# Engineering a nanobody against a bacterial Smr domain protein

The target is an Smr domain-containing protein from a Poribacteria bacterium, and the sequence used here may be a single domain of it. The binder is a nanobody (VHH) of 126 residues.

Target sequence: MKVLDLHGVRHKEVSGLVENLIHSSKEPIFKIIVGNSNRMLELVSEVLVKHSFKYDYENWSNMGAIVAYKDIE

Starting nanobody: DVQLVESGGGLVQAGGSLRLSCAASGFTGSIAYSYWGRQAPGKGREWVSGISASSGYIAYASSVKGRFTISRDNAKNTLYLQMNNLKPEDTALYYCVKLVRIYNPGTGVYSLIEYWGQGTQVTVSS

This is the structural model for those sequences.
Amino acid sequence: MKVLDLHGVRHKEVSGLVENLIHSSKEPIFKIIVGNSNRMLELVSEVLVKHSFKYDYENWSNMGAIVAYKDIE
Amino acid sequence: DVQLVESGGGLVQAGGSLRLSCAASGFTGSIAYSYWGRQAPGKGREWVSGISASSGYIAYASSVKGRFTISRDNAKNTLYLQMNNLKPEDTALYYCVKLVRIYNPGTGVYSLIEYWGQGTQVTVSS
């Protein structure tokens, strides 16, 4: 599973990095480390939803990372 | 307790076929995504094929597309991988993974819990 670590990434760069991950990944599932930032999660989720990805938090209590997976209704 | 048990591996000659099964038990949430991975001796793990909860999205690694077919039987709680036209480079330990979506009342949000099988060996002789 590919991992994108956004820790220390400027908010203006986030959308491009998530787009690159989606387009370069051969597998439709990956982990994104967003940290304890509601704004970072918001930026990431906007790109994920655009590309038909769903996400939930990784593991039982880790609020700093999400797992994104593709599902087309 | 959730358990994933793979079966159907074995020794097969190149050009042959095998069907892998991943039987699941003890589920307490909804499956968000399921996939098969493999690990060849001395190599890293490789994602092979995945299927979404709705079966609306099915994907294959380029190395297996056209030869492998993923499917699911919800009545038996079983994930399958039909492997045709097998090649020596398909030799690996094959494992299934399920992402189960579970509400965590302590955090107030849904979490994805990964469950892993122990794997089943596939060996393709030339």

Both chains are numbered sequentially, without an antibody numbering scheme. The target site combines strand residues, including I29, D56, Y57, V67 and Y69, with loops bearing E27, P28, N59, W60, M63 and I72. At the start, the nanobody's CDR1 meets target I29 and Y69, CDR2 lies against P28 and the C-terminal tail, and CDR3 runs along the stretch from D56 to M63.

All structures and effects described here are computed from models of the binding interface rather than measured. Each mutant is compared with the parent, the best design so far, and only mutants that improve on it are carried forward.

## Y57E + T107I

Nanobody Y57, in CDR2, rests against target P28, K70 and I72, while T107, in CDR3, touches target M63. The mutant is a far poorer predicted binder, with no reliable placement on the target. Glutamate may be a poor substitute for a ring against proline and isoleucine, but the two mutations cannot be judged separately.

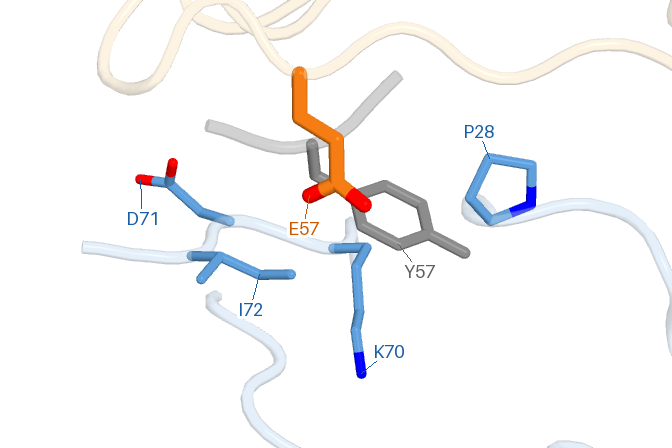
Y57E beside target P28, K70, D71 and I72, with the old side chain gray, the new one orange and target residues blue. The close-ups each come from a single predicted structure, whose polar contacts are dashed; only those that persist from model to model count as bonds in the text.

## Y57F + L112M

Nanobody Y57 now loses only its hydroxyl. L112, in CDR3, contacts target D56, V67 and Y69, and its backbone hydrogen-bonds to those of target Y57 and N59. The pair is expected to enhance affinity, and this mutant becomes the parent.

F57 lies against target E27 and P28, and M112 retains the backbone pairing and the contacts with V67 and Y69. Nanobody Y33 leaves target Y69 for P28 and a hydrogen bond to E27. Flexible methionine may suit the hydrophobic strand surface, although the gain could equally come from the rearrangement around F57.

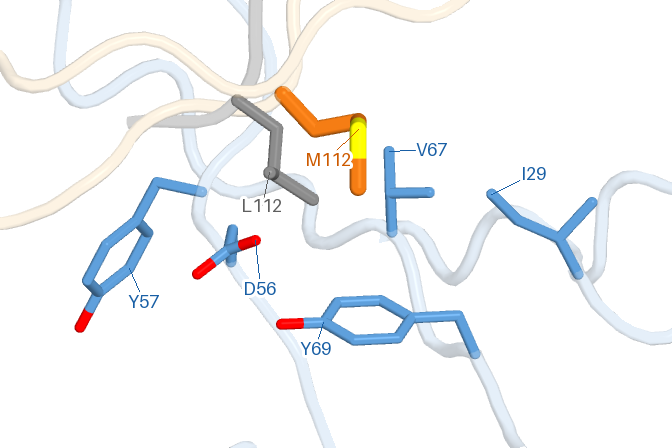
L112M with target I29, D56, Y57, V67 and Y69.

## S54L + Y103D

S54, in CDR2, only grazes target I72 and E73, as Y103, in CDR3, does target W60. Predicted affinity falls sharply, and the model finds no dependable pose. Such slight contacts do not explain the loss.

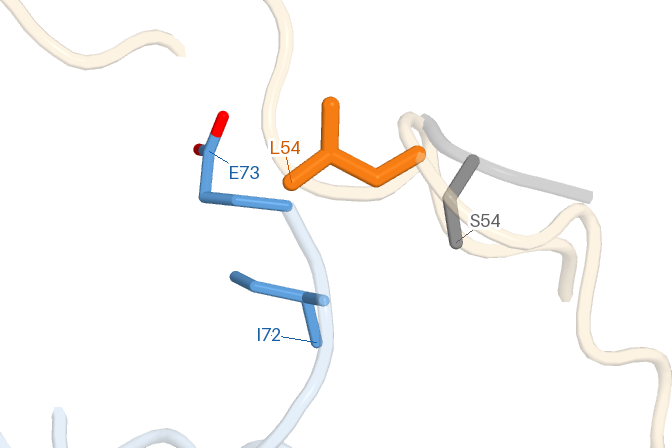
S54L laid onto the parent's pose, near target I72 and E73.

## L99I + M112L

L99, in CDR3, touches target M1, and M112 covers target V67 and Y69. The result is a much poorer predicted binder whose position is uncertain. Because the starting design accommodates leucine at 112, suspicion falls on the β-branched isoleucine at 99, though it is not tested alone.

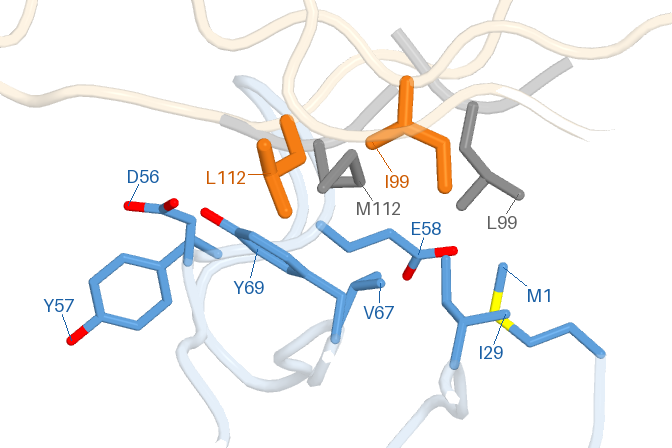
M112L and L99I with target M1, I29, D56, Y57, E58, V67 and Y69.

## Y110T

Y110, in CDR3, makes only glancing contact with target D56 and Y57. This single mutation is expected to reduce affinity greatly, and it leaves no trustworthy model of the complex. The contacts do not account for this; the ring may instead support the shape of CDR3.

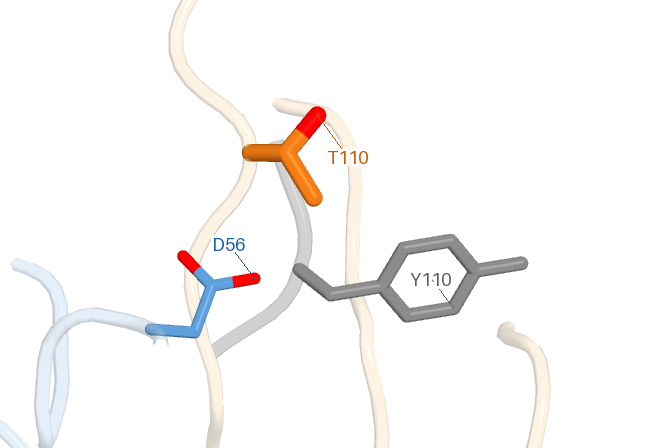
Y110T beside target D56.

## Y103R + M112D

Y103 lies at the edge of target W60, while M112 pairs with the target backbone and sits on V67 and Y69. This mutant is a far poorer predicted binder and cannot be placed with confidence. Burying aspartate against a hydrophobic surface is a likely cost, to which the arginine may add.

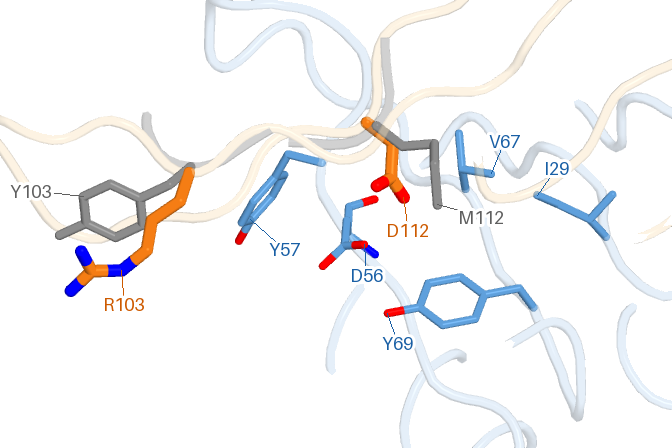
M112D + Y103R laid onto the parent's pose, with target I29, D56, Y57, V67 and Y69.

## S111Y

S111, in CDR3, hydrogen-bonds to the backbone of target N59. Tyrosine here is expected to reduce affinity. The new ring does contact target N59 and W60, but the pose shifts, separating nanobody Y33 from target E27 and nanobody Y35 from target M1. The side chain is probably too large to fit without disturbing distant contacts.

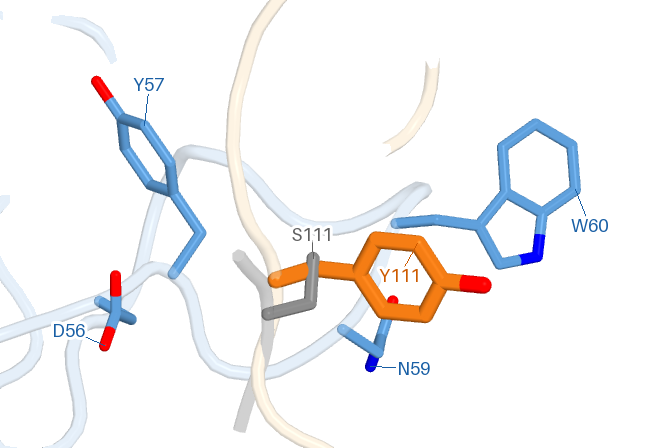
S111Y with target D56, Y57, N59 and W60.

## A53V + I113S

A53, in CDR2, scarcely reaches target I72, whereas I113, in CDR3, leans on target N59 and W60. Modelled affinity drops steeply, and no convincing pose emerges. Serine plausibly removes useful nonpolar surface beside W60, although the valine may also be responsible.

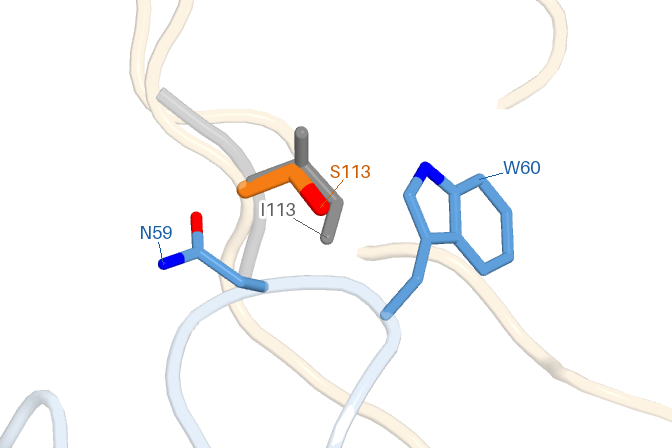
I113S laid onto the parent's pose, beside target N59 and W60.

## S111A

This mutation removes the hydroxyl from S111, the residue that hydrogen-bonds to the backbone of target N59. The mutant is a better predicted binder and replaces the parent.

A111 nestles against target N59 and W60. Nanobody M112 gains contact with target I29, and an unfavorable approach between nanobody E114 and target E58 disappears, although N104 and M112 lose hydrogen bonds to the backbones of target W60 and N59, respectively. Taken with S111Y, this suggests a position suited to a small nonpolar side chain.

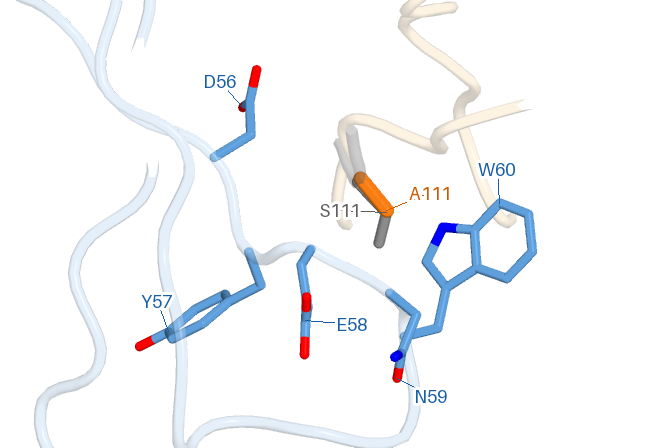
S111A with target D56, Y57, E58, N59 and W60.

## N104L + T107R

In CDR3, N104 lies against target W60, and T107 just brushes it. Together the mutations are expected to reduce affinity substantially. L104 still meets W60 and R107 reaches target M63, but nanobody Y33 loses its contact and hydrogen bond with target E27. As with S111Y, added bulk in CDR3 may unsettle the other side of the interface.

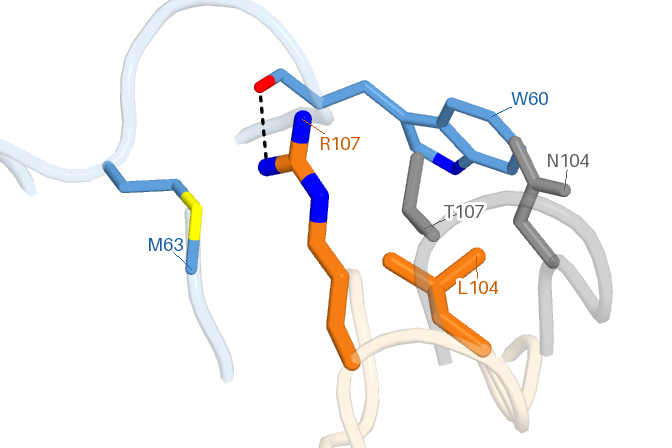
N104L and T107R near target W60 and M63, with the parent laid onto the mutant's pose.

## Y35L + Y110I

Y35, in CDR1, touches target M1 and hydrogen-bonds to its backbone, while Y110 skims target D56, Y57 and W60. Replacing both gives a far poorer predicted binder with no well-defined pose. A leucine side chain cannot make that hydrogen bond, and Y110T suggests that losing the ring at 110 could be damaging enough alone.

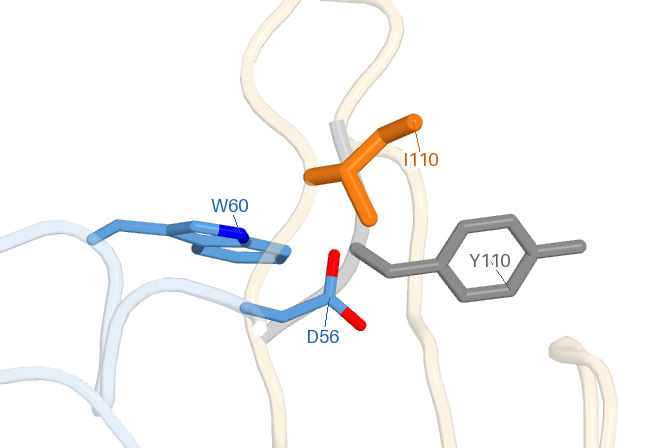
Y110I beside target D56 and W60.

## Y33R + F57N

Y33, in CDR1, hydrogen-bonds to target E27 and covers E27, P28 and I29; F57 also contacts E27 and P28. Predicted affinity is much lower, and the arrangement of the complex is uncertain. Although arginine could in principle pair with E27, removing both rings probably sacrifices the packing around P28.

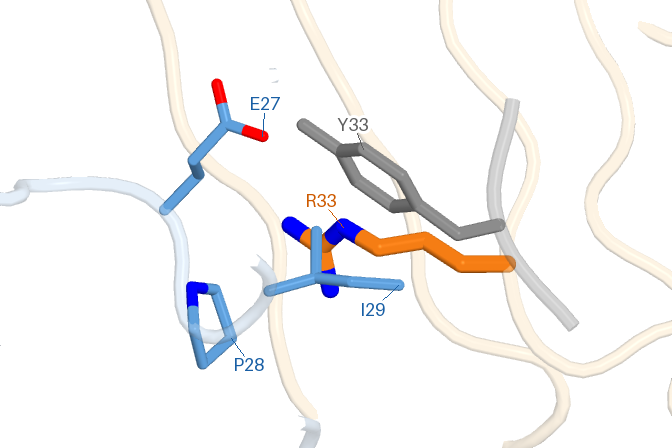
Y33R with target E27, P28 and I29.

## T107A + V109F

T107 has marginal contact with target W60, and V109, also in CDR3, makes a backbone hydrogen bond to it. The double mutant is a better predicted binder, so both mutations are kept.

F109 preserves the hydrogen bond and spreads over target Y57, W60 and M63, while A107 settles against W60. Some packing is lost elsewhere, including that of nanobody M112 with target I29. The new ring among aromatic and methionine side chains is a plausible source of the gain, but its effect is not isolated.

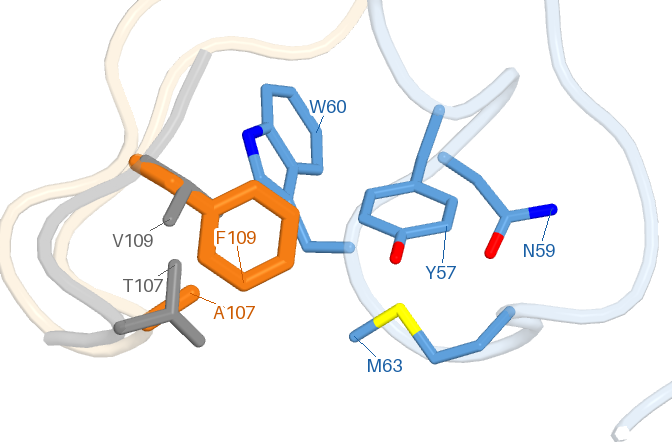
V109F and T107A with target Y57, N59, W60 and M63.

## A32M + I102A

A32, in CDR1, has no consistent contact with the target. I102, in CDR3, touches target W60 and makes a backbone hydrogen bond to it. These mutations are expected to enhance affinity, and they pass into the parent.

M32 reaches target I72, and A102 keeps both interactions with W60. The longer methionine may add hydrophobic contact, while position 102 seems not to need isoleucine's bulk. Either change could supply the benefit.

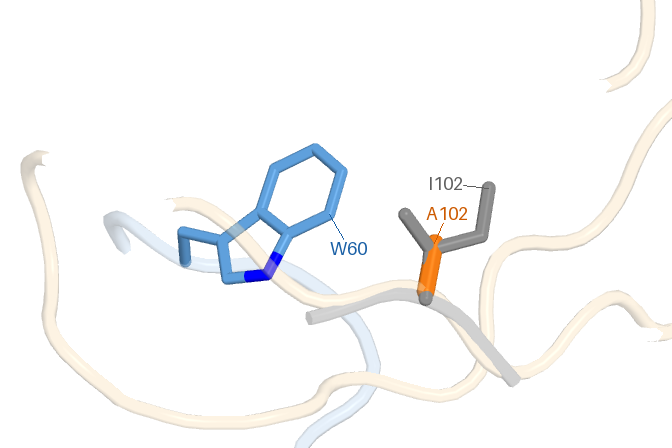
I102A beside target W60.

## Y35H + Y103W

Y35 holds target M1 through packing and a hydrogen bond to its backbone, and Y103 is peripheral to target W60. A large reduction in affinity is predicted. H35 makes no lasting target contact, and W103 remains peripheral. Nanobody W47 and S62 also lose contact with target K26, and the salt bridge from nanobody E114 to target K31 breaks. Histidine may be too short to reach M1, loosening this side of the interface, though W103 could contribute.

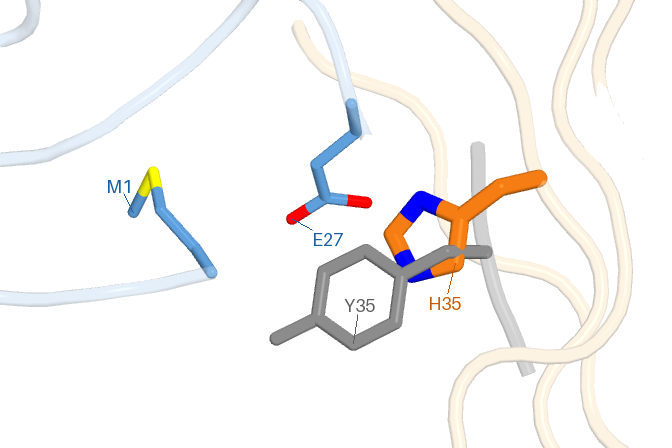
Y35H with target M1 and E27.

## Y33L + Y110H

Y33 spans target E27, P28 and I29 and hydrogen-bonds to E27, while Y110 lightly touches target D56 and W60. The mutant is a much poorer predicted binder, lacking a credible pose. Leucine offers neither the ring nor the hydroxyl of Y33, but the sensitivity of position 110 leaves the cause ambiguous.

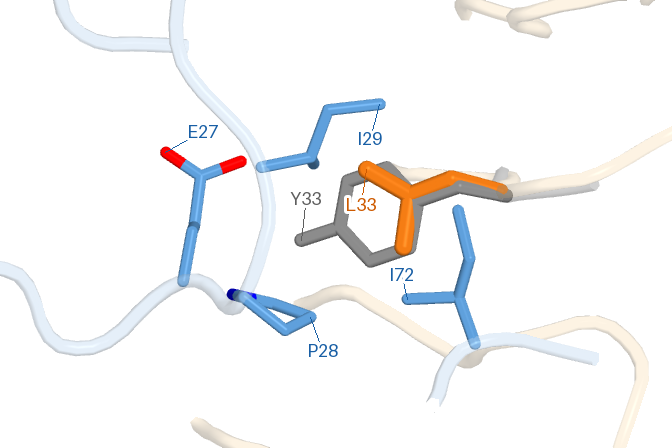
Y33L laid onto the parent's pose, with target E27, P28, I29 and I72.

## L99A + Y103N

L99 contacts target M1 and I29, and Y103 hardly meets target W60. Expected affinity is greatly reduced, and the model cannot settle on a binding orientation. Alanine probably leaves a gap beside M1 and I29, although Y103 may matter in ways its contacts do not reveal.

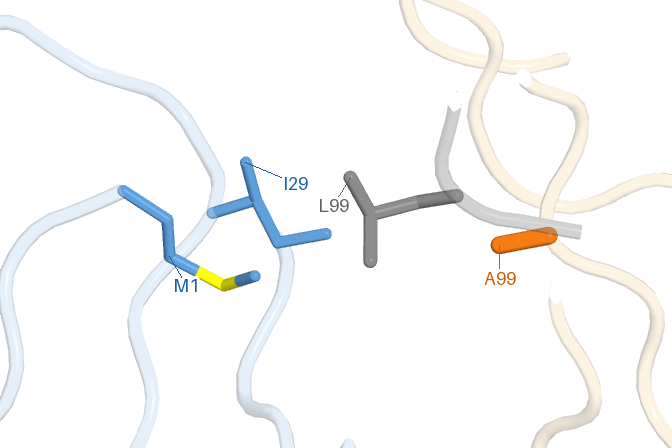
L99A beside target M1 and I29.

## A59Y + M112Y

A59, in CDR2, is just within reach of target K26. M112 pairs with the backbone of target Y57 and rests on V67 and Y69. With both tyrosines, the nanobody is a far poorer predicted binder, and its placement is unreliable. A rigid ring at 112 may disrupt the backbone pairing, or the one at 59 may crowd the target's K26 loop.

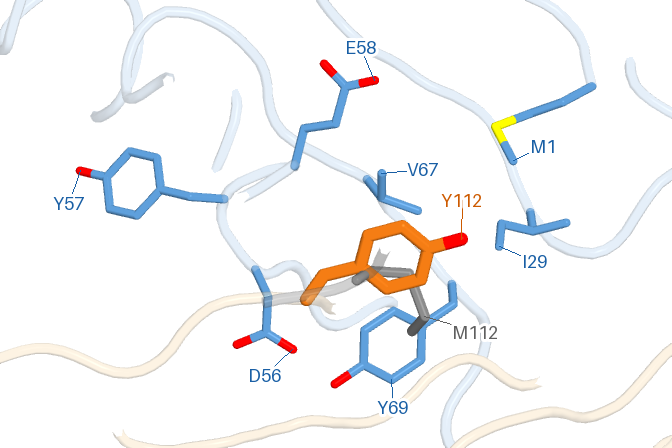
M112Y with target M1, I29, D56, Y57, E58, V67 and Y69.

## What this target wants from a binder

The best design is A32M + Y57F + I102A + T107A + V109F + S111A + L112M. It is a far better predicted binder than the starting nanobody, and its interface is modelled with confidence.

Final sequence: DVQLVESGGGLVQAGGSLRLSCAASGFTGSIMYSYWGRQAPGKGREWVSGISASSGFIAYASSVKGRFTISRDNAKNTLYLQMNNLKPEDTALYYCVKLVRAYNPGAGFYAMIEYWGQGTQVTVSS

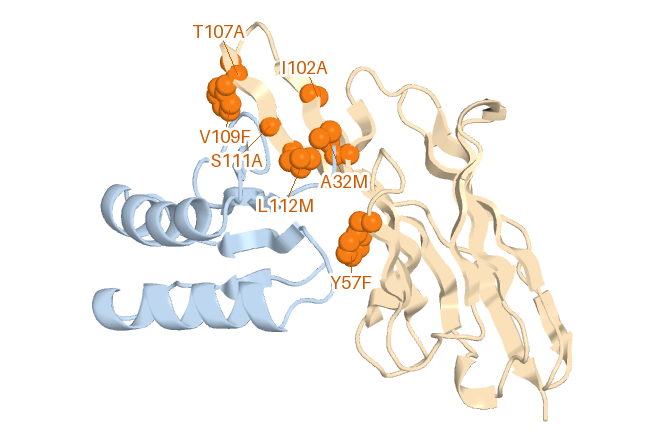
The final complex, with the target pale blue, the nanobody pale orange and side chains that differ from the start as orange spheres.

The predictions favor a CDR3 that surrounds target W60, with alanines at 102, 107 and 111, the retained N104 and I113, and a phenylalanine at 109 that also reaches target Y57 and M63. Along the strands, they favor a flexible hydrophobic residue at 112, pairing with the backbone of target Y57 and covering V67 and Y69. Nanobody R101 and E114 add salt bridges to target D56 and K31.

Across the rest of the site, the favored design keeps aromatic Y33 and F57 against target E27 and P28, Y35 hydrogen-bonded to target M1, L99 against target M1 and I29, and M32 on target I72. Framework residues W47 and S62 hold the target loop containing K26 and E27.

The predictions disfavor bulk at 111 and loss of tyrosine at 110, despite its slight contact. Mutants also fare poorly when they put a charge or a ring at 112, remove the ring at 33 or 57, or replace Y35, L99, Y103 or I113. Only positions 110 and 111 are tested by single mutations, so the other preferences remain inferences from pairs.